Reshaping an antibody interface with a tetratricopeptide repeat protein

The target is a tetratricopeptide repeat group 5 domain-containing protein from Lacticaseibacillus camelliae, possibly a single domain of it: MLDEDGRRRYLQQLVQRASELAKDHRSTWQIWTALGQAQLDLGDHQGAAATLHAARTACAPAAPITYLALAIAYAARNWRGVTQALHTLSDQPLGDLTAQQQETLTLLRRGADETG

The starting binder is an antibody Fv: VH: EVQLQESGPSLVKPSQTLSLTCSVTGDKVTHNDWSWIRKFPGNKLEYMGYINIFGITNYHPSLKSRISITRDTSKNQYYLQLNSVTTEDTATYYCASGNLDVWGAGTTVTVSS VL: DIVLTQSPATLSVTPGDSVSLSCRASQSVGRSLHWYQQKSHESPRLLIKYATTLQSGIPSRFSGSGSGTDFTLSINSVETEDFGMYFCQQSPTPQDTFGGGTKLEIK

Predicted complex (target, then binder):
């Protein structure tokens, strides 16, 4: 397991590489979501929001892009954005989400249903 | 009910890394946001940062270069790591829920040669 | 950065007195200002959220007021168990900060 300095340097390199790849592979949601997630892991929430906006312009809708939107909105305490992302995810195939992502989504949907 | 318990060393030497554990009972560590706060001698409180249900962290700007908050779902714990400590990091450290309504009892850490 | 300035630093009172504790923010925080009590050898306890919302289990003699930059915690008829430290805390993230505290002590 990398120490914190090594983790930050790895993430900075990932952001640089993913940013370059996104220029050449604009319709590939995997690159955009990897970039956005790495920006969030570095604490660059404004950069992640910009990445999300670019991804929505460049890519067809996909559950992993909407999940990035959910994570960004939650981190910003933007509860309207959280609700909108949850609604959008209810209409998308979830097979491209990891098991951990699907568990988190289930938790948030339970909370939304209870408030209703 | 949610309960929080801090554990870790009470004495750390300057330039070393301070590592603390918060054990969470009564809920899963992935089901809430979790915070670290410290109280300095002289009764000043500092909000150090948190980890949210997505695993995304947010840190006080003055600590951002040397703090790490992580979690372990299998042990139901979350952690504080503070690198390159000095005597000015001597404090009582608290874990707390993200909305700060549940707090651990606190653990006093002295940084001294 | 937002600075929270609490005054007075120490307030000496007799049980039965009514008191007000001040918290001033260097920039507007709207209503995102919260109050905590910390007695000796205890963890902080949340009293008031969002300037005015009294938390469950907190006696009704506590109340909060204010918005923007000027906030007040009031205690009507101080009881002996009320002595200790009082802190204000602002959100939003990422710069959640605490005030320097007011010590409420017996005269």
């Amino acid at each position: 397991m990398l120490d914190e300095d090594g983790r930050r340097r790895y993430l900075q390199q990932l952001v640089q590489r993913a940013s370059e790849l996104a220029k050449d592979h604009r319709s590939t949601w995997q690159i955009w979501t990897a970039l956005g997630q790495a920006q969030l892991d570095l604490g660059d929430h404004q950069g992640a929001a910009a990445t999300l906006h670019a991804a929505r312009t460049a890519c067809a809708p996909a559950a992993p892009i909407t999940y990035l939107a959910l994570a960004i909105a939650y981190a910003a305490r933007n509860w309207r954005g959280v609700t909108q992302a949850l609604h959008t995810l209810s209409d998308q195939p979830l097979g491209d989400l990891t098991a951990q992502q699907q568990e988190t989504l289930t938790l948030l949907r339970r909370g939304a249903d209870e408030t209703g | 009910e949610v309960q929080l318990q801090e554990s870790g060393p009470s004495l750390v030497k300057p330039s070393q890394t301070l590592s603390l554990t918060c054990s969470v009972t009564g809920d899963k560590v992935t089901h809430n946001d979790w915070s670290w706060i410290r109280k300095f001698p002289g009764n000043k409180l500092e909000y150090m940062g948190y980890i949210n249900i997505f695993g995304i962290t947010n840190y006080h700007p003055s600590l951002k270069s040397r703090i790490s908050i992580t979690r372990d779902t299998s042990k139901n714990q979350y952690y504080l790591q503070l690198n390159s400590v000095t005597t000015e990091d001597t404090a009582t450290y608290y874990c707390a829920s993200g909305n700060l309504d549940v707090w651990g009892a606190g653990t006093t850490v002295t940084v001294s040669s | 950065d937002i600075v929270l300035t609490q005054s007075p630093a120490t307030l000496s009172v007799t049980p039965g007195d009514s008191v007000s504790l001040s918290c001033r923010a260097s920039q507007s925080v709207g209503r995102s200002l919260h109050w905590y009590q910390q007695k000796s050898h205890e963890s902080p306890r949340l009293l008031i959220k969002y300037a005015t919302t009294l938390q469950s289990g907190i006696p009704s003699r506590f109340s909060g007021s204010g918005s923007g930059t000027d906030f007040t915690l009031s205690i009507n008829s101080v009881e002996t168990e009320d002595f200790g430290m009082y802190f204000c805390q602002q959100s939003p993230t990422p710069q959640d900060t605490f005030g320097g505290g007011t010590k409420l002590e017996i005269k």

The prefixes H: and L: mark the antibody's heavy and light chains, each numbered sequentially. Residues without a prefix, such as H45 and L107, belong to the target. All structures here are computed, and each statement about binding is a prediction drawn from a modeled interface, not a measurement.

The site is mostly helical. In CDR-H2, H:F54 lies against Y67, L70, A71, Y74, T104 and L108, flanked by H:I53 and H:I56. Y74 also meets H:N52 and forms a hydrogen bond with H:D33. Around this largely nonpolar patch lie H45, E103 and the loop residue R77, while the framework residues H:I67 and H:S68 form hydrogen bonds with R8 and E4, respectively. Each trial is compared with the parent sequence, meaning the best design so far.

The first trial makes the change H:H31→R in CDR-H1, where histidine rests against L107. Predicted binding is essentially unchanged, and the parent sequence stays. Arginine keeps the L107 contact and adds a salt bridge to E103, whose benefit may be offset by the cost of desolvating and ordering a flexible, charged side chain.

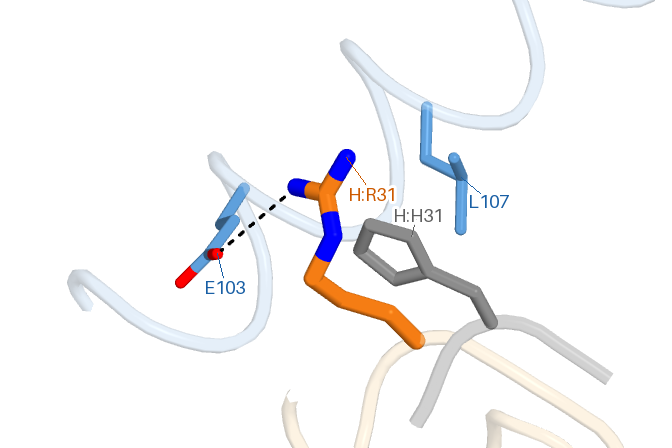
H:H31→R beside E103 and L107, with the old side chain in gray, the new one in orange and target residues in blue. In every panel, a dashed line is a polar contact in that particular model; a bond that most other predictions lack is treated as absent in the text.

H:N99→L replaces a CDR-H3 asparagine that has no lasting contact with the target. Predicted affinity is much lower, and the antibody can no longer be placed reliably. Direct contacts do not explain this; the asparagine may support the shape of its loop.

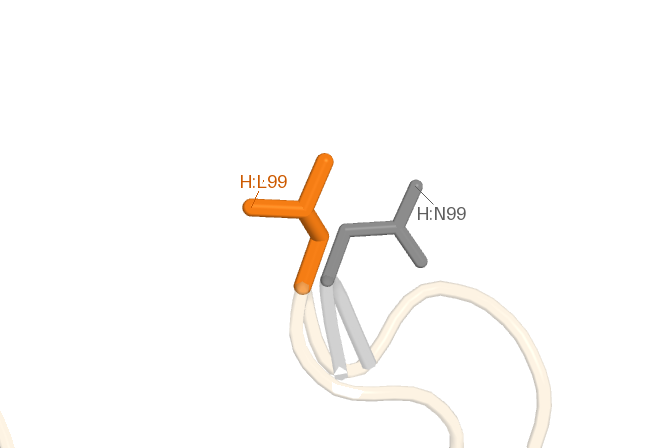
H:N99→L laid onto the parent pose, with no target residue close enough to draw.

H:I56→L substitutes an isomer for the CDR-H2 isoleucine that touches L40 and A71. Predicted binding is reduced. The antibody shifts, leaving leucine only grazing Y74 and L108. Since both side chains are hydrophobic and equal in size, shape probably matters here.

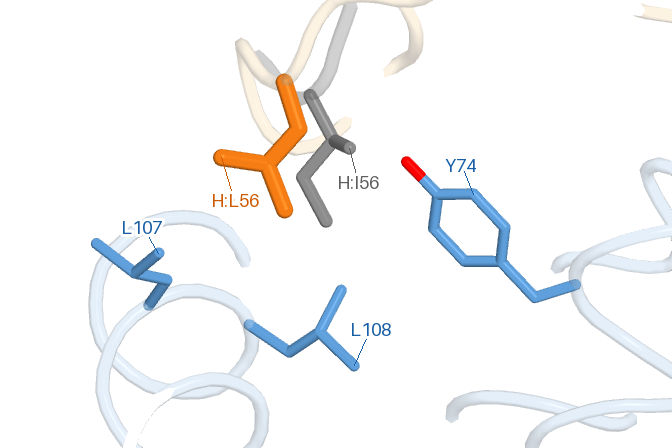
H:I56→L near Y74, L107 and L108, with the parent laid onto the new pose.

In the same loop, H:I53→G removes a side chain that lies against Y74, T104 and L108. The result is a large fall in predicted affinity, with no dependable model of the complex. Glycine probably leaves a gap in the nonpolar interface and loosens the backbone beside H:F54.

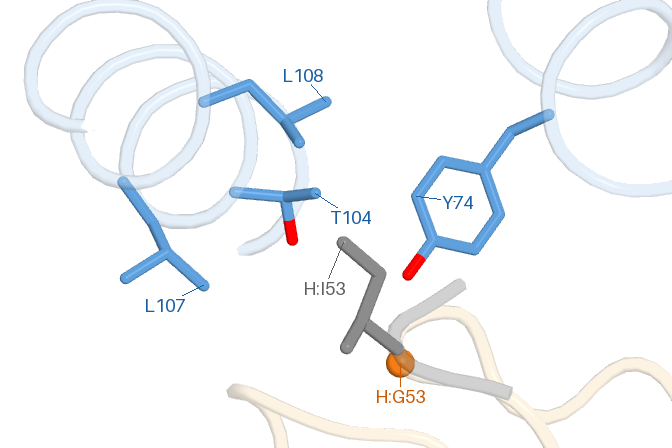
H:I53→G laid onto the parent pose, with Y74, T104, L107 and L108.

H:H31→Y returns to the histidine beside L107 and gives it a larger ring. Predicted binding is sharply reduced, and the binding orientation becomes uncertain. Because the long but flexible arginine is tolerated, the difficulty may be tyrosine's rigid bulk.

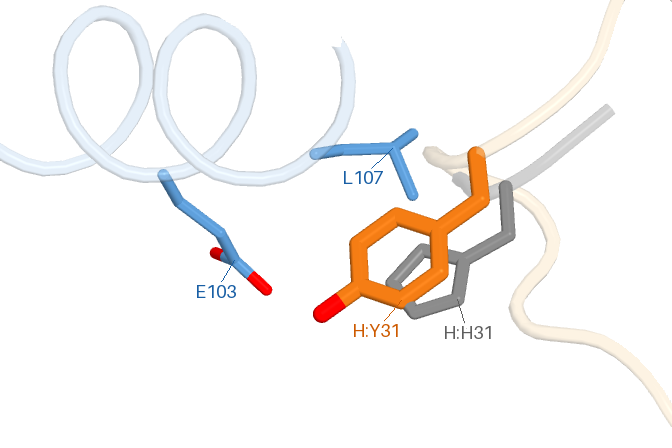
H:H31→Y laid onto the parent pose, with E103 and L107.

H:I53→Y puts an aromatic ring where isoleucine meets Y74, T104 and L108. This variant has far lower predicted affinity and no well-defined placement. Together with the glycine result, it suggests a space that needs filling but has room for only a moderate side chain.

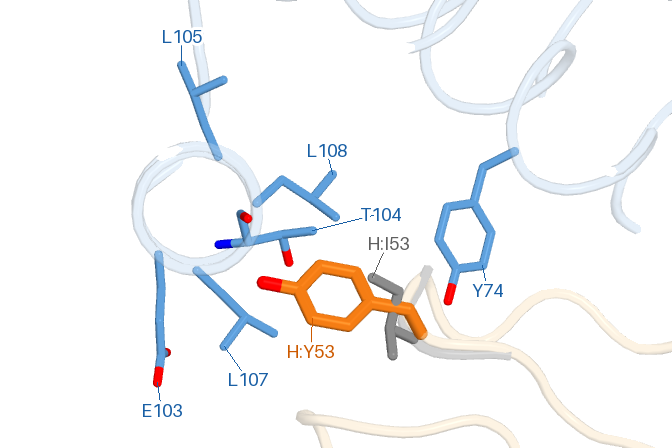
H:I53→Y laid onto the parent pose, among Y74, E103, T104, L105, L107 and L108.

H:N58→R lengthens a CDR-H2 residue that brushes H45. Predicted binding is greatly reduced. The model is too uncertain to assign new contacts, but a long, charged side chain may be hard to accommodate at this edge.

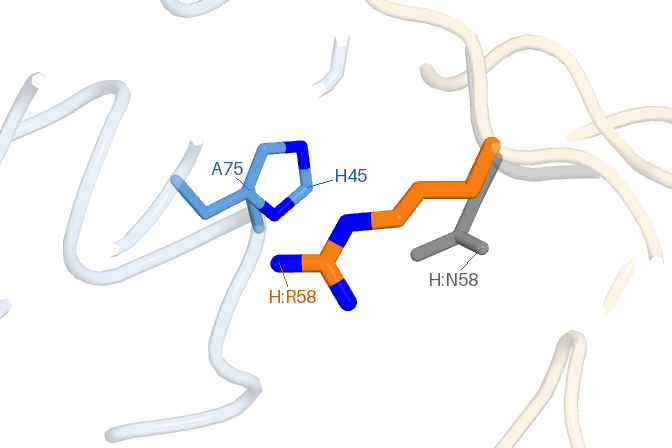
H:N58→R laid onto the parent pose, with H45 and A75.

In CDR-L3, L:P92→Y replaces a proline in faint contact with R77. Predicted binding is improved, and the change enters the parent sequence. Tyrosine itself still only skims R77, but L:P94 now rests on A76, and H:I53 trades L108 for L107. The benefit therefore seems indirect, perhaps because removing a proline lets the loop settle differently.

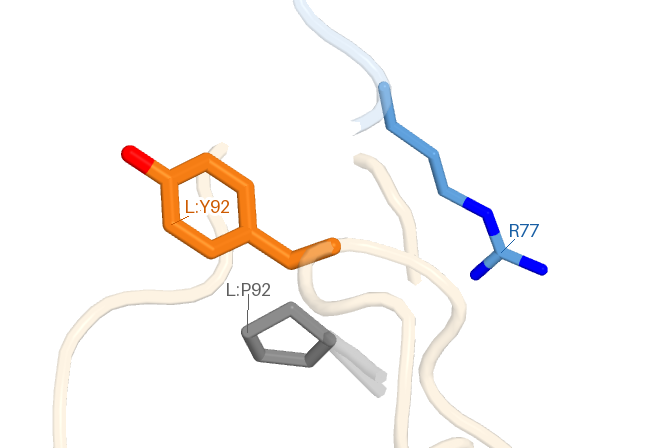
L:P92→Y beside R77.

On this background, H:T57→R alters a CDR-H2 threonine that lightly touches H45. Predicted affinity drops steeply, and no reliable arrangement emerges. So slight a contact hardly explains the loss; the β-branched threonine may help hold the local backbone in shape.

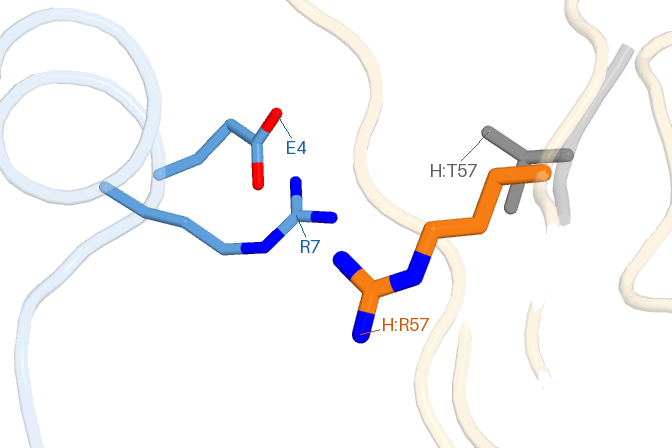
H:T57→R laid onto the parent pose, with E4 and R7.

H:K28→L removes the charge from a CDR-H1 lysine just within reach of E103. Predicted binding is strongly reduced, leaving the complex poorly defined. A positive group probably suits this acidic neighborhood, where leucine offers no electrostatic attraction.

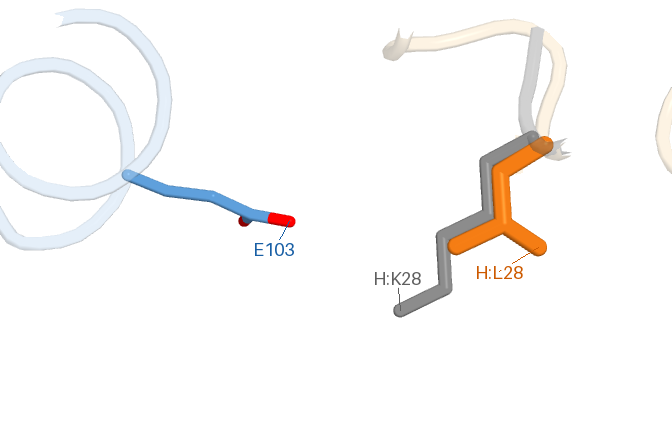
H:K28→L laid onto the parent pose, with E103.

H:Y50→H shrinks a CDR-H2 ring that lies against R77. Predicted affinity is far lower, and the new contacts cannot be assigned with confidence. Tyrosine's broad, electron-rich face is a good partner for arginine, and histidine is likely a poor substitute.

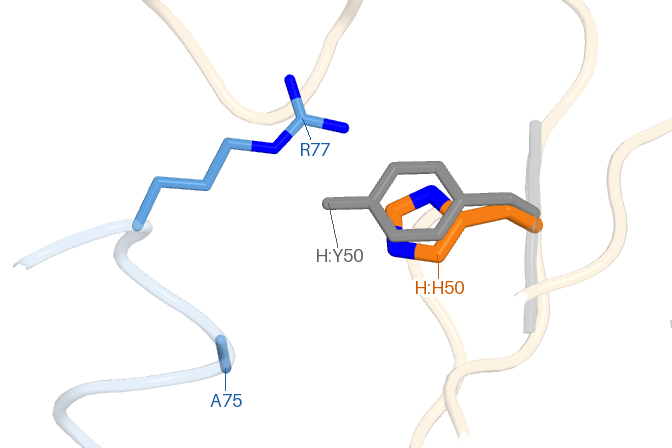
H:Y50→H laid onto the parent pose, with A75 and R77.

H:N32→H alters a CDR-H1 residue with no persistent target contact. Predicted affinity is higher, so this change joins L:P92→Y in the parent sequence. Histidine makes no steady contact either, but H:K28 gains a salt bridge to E103, and H:I53 moves from L107 back to L108. The new ring plausibly acts by repositioning its neighbors.

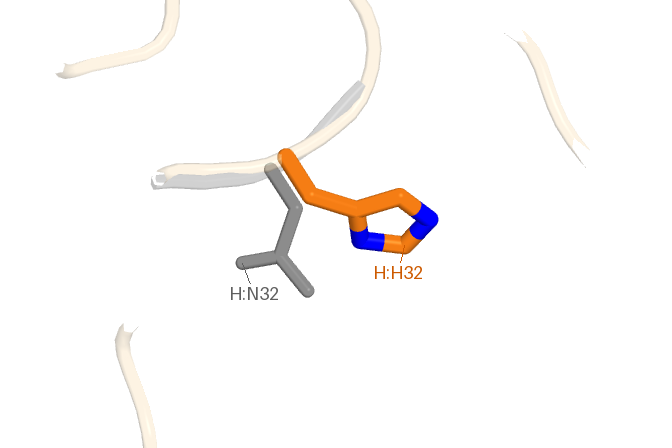
H:N32→H, with no target residue close enough to draw.

L:D96→P replaces the CDR-L3 aspartate that forms a salt bridge with R77. A large reduction in predicted binding follows, and the antibody's position becomes uncertain. Proline both removes the charge and restricts the backbone, and either effect could be responsible.

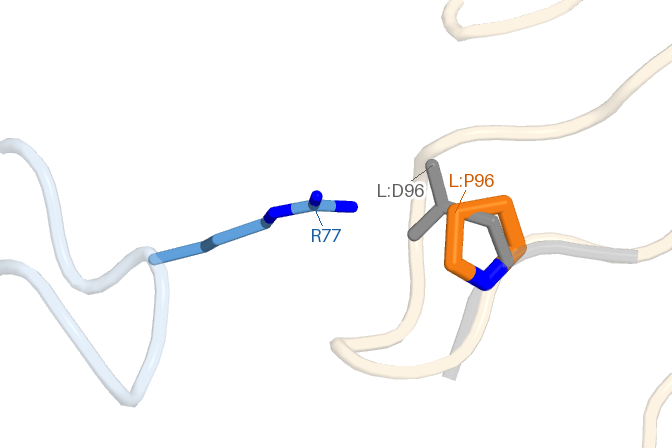
L:D96→P laid onto the parent pose, with R77.

H:N58→H revisits the asparagine that now brushes both H45 and A75. Predicted affinity is much lower, with no trustworthy placement. Histidine and arginine are both larger than asparagine, which suggests limited room or a structural role for the amide.

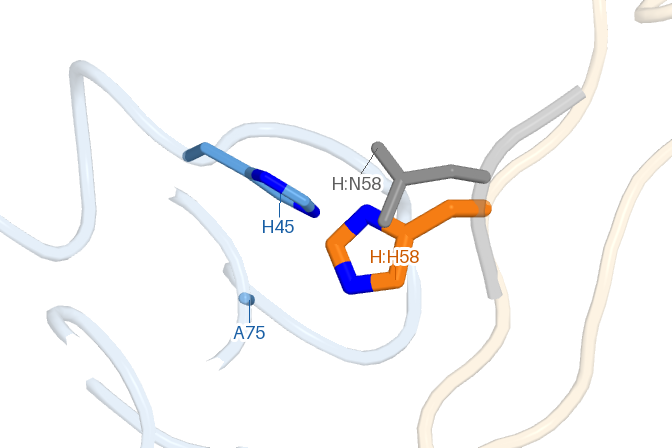
H:N58→H laid onto the parent pose, with H45 and A75.

H:I56→T keeps β-branching but introduces a hydroxyl where isoleucine now covers L40, A71 and A75. Predicted binding is reduced. Threonine retains L40 and loses both alanines. Taken with the leucine trial, this implies that the position needs isoleucine's nonpolar reach as well as its shape.

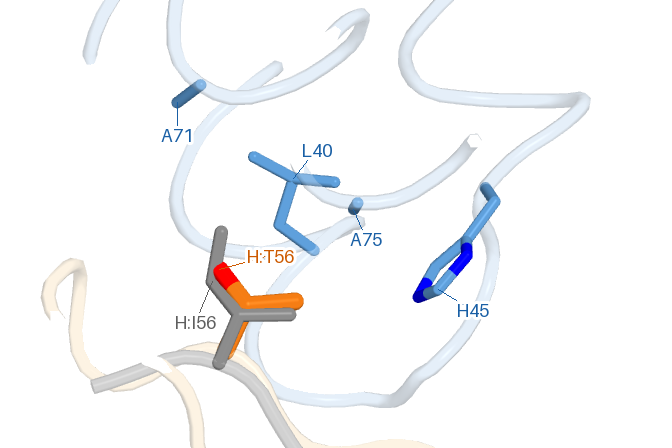
H:I56→T among L40, H45, A71 and A75.

L:S91→Y enlarges a CDR-L3 residue linked to R77 by a backbone hydrogen bond. Predicted affinity falls greatly. The hydrogen bond survives, so this contact does not account for the result; the ring may crowd the surrounding loops.

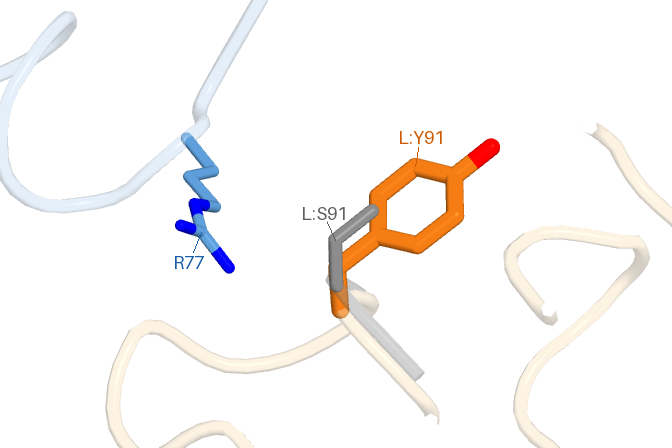
L:S91→Y beside R77.

H:T30→V exchanges a hydroxyl for a methyl group in CDR-H1, where threonine skims Q100 and L107. Predicted binding is about the same, and the change is not kept. Valine makes the same glancing contacts, suggesting that the hydroxyl contributes little.

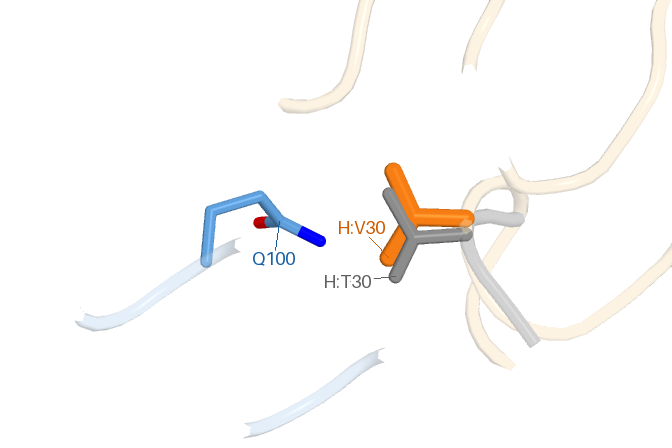
H:T30→V beside Q100.

H:H31→S shortens the histidine that rests on L107 and now also forms a hydrogen bond with E103. Predicted binding is effectively unchanged, so histidine stays. Serine keeps the L107 contact without the hydrogen bond. As with arginine, a polar link from this position to E103 appears to matter little.

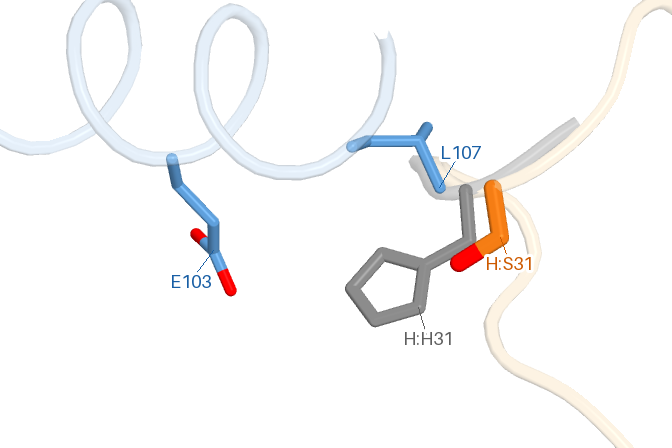
H:H31→S beside E103 and L107.

The best design is L:P92→Y + H:N32→H, which has a confidently modeled interface and much higher predicted affinity than the starting antibody: VH: EVQLQESGPSLVKPSQTLSLTCSVTGDKVTHHDWSWIRKFPGNKLEYMGYINIFGITNYHPSLKSRISITRDTSKNQYYLQLNSVTTEDTATYYCASGNLDVWGAGTTVTVSS VL: DIVLTQSPATLSVTPGDSVSLSCRASQSVGRSLHWYQQKSHESPRLLIKYATTLQSGIPSRFSGSGSGTDFTLSINSVETEDFGMYFCQQSYTPQDTFGGGTKLEIK

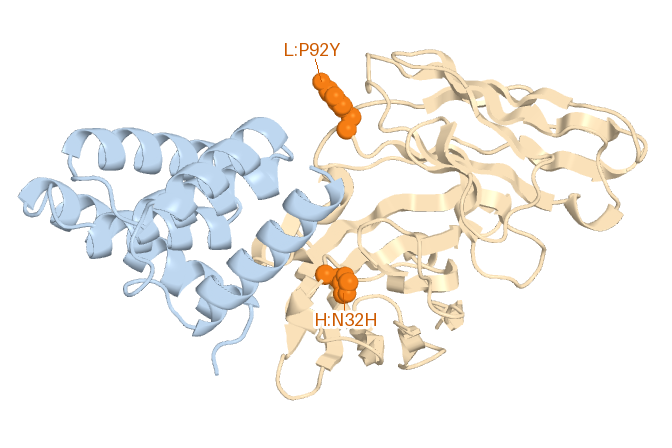
The final complex, with the target in pale blue, the antibody in pale orange and the side chains of L:P92→Y + H:N32→H as orange spheres.

Against this target, the predictions favor a closely fitted nonpolar center. The aromatic H:F54 lies across the patch around Y74, with isoleucines at H:53 and H:56, while H:N52 and the hydrogen-bonding H:D33 also meet Y74. The roles of H:F54, H:N52 and H:D33 rest on modeled contacts alone, since no trial alters them.

They also favor complementary partners for the charged residues nearby. E103 pairs with the positive H:K28. R77 is held by the acidic L:D96, the ring of H:Y50 and backbone hydrogen bonds with L:S91 and L:T93, with L:P94 against neighboring A76. L:Y92 and H:H32 appear to help by arranging the loops that make these contacts.

H:30 accepts valine and H:31 accepts arginine or serine, without predicted gain. The predictions argue against tyrosine at H:31, H:53 or L:91, larger residues at H:57 or H:58, trimming or reshaping the central isoleucines, and replacing H:K28, H:Y50 or L:D96. They also favor keeping H:N99, even though it has no steady contact with the target.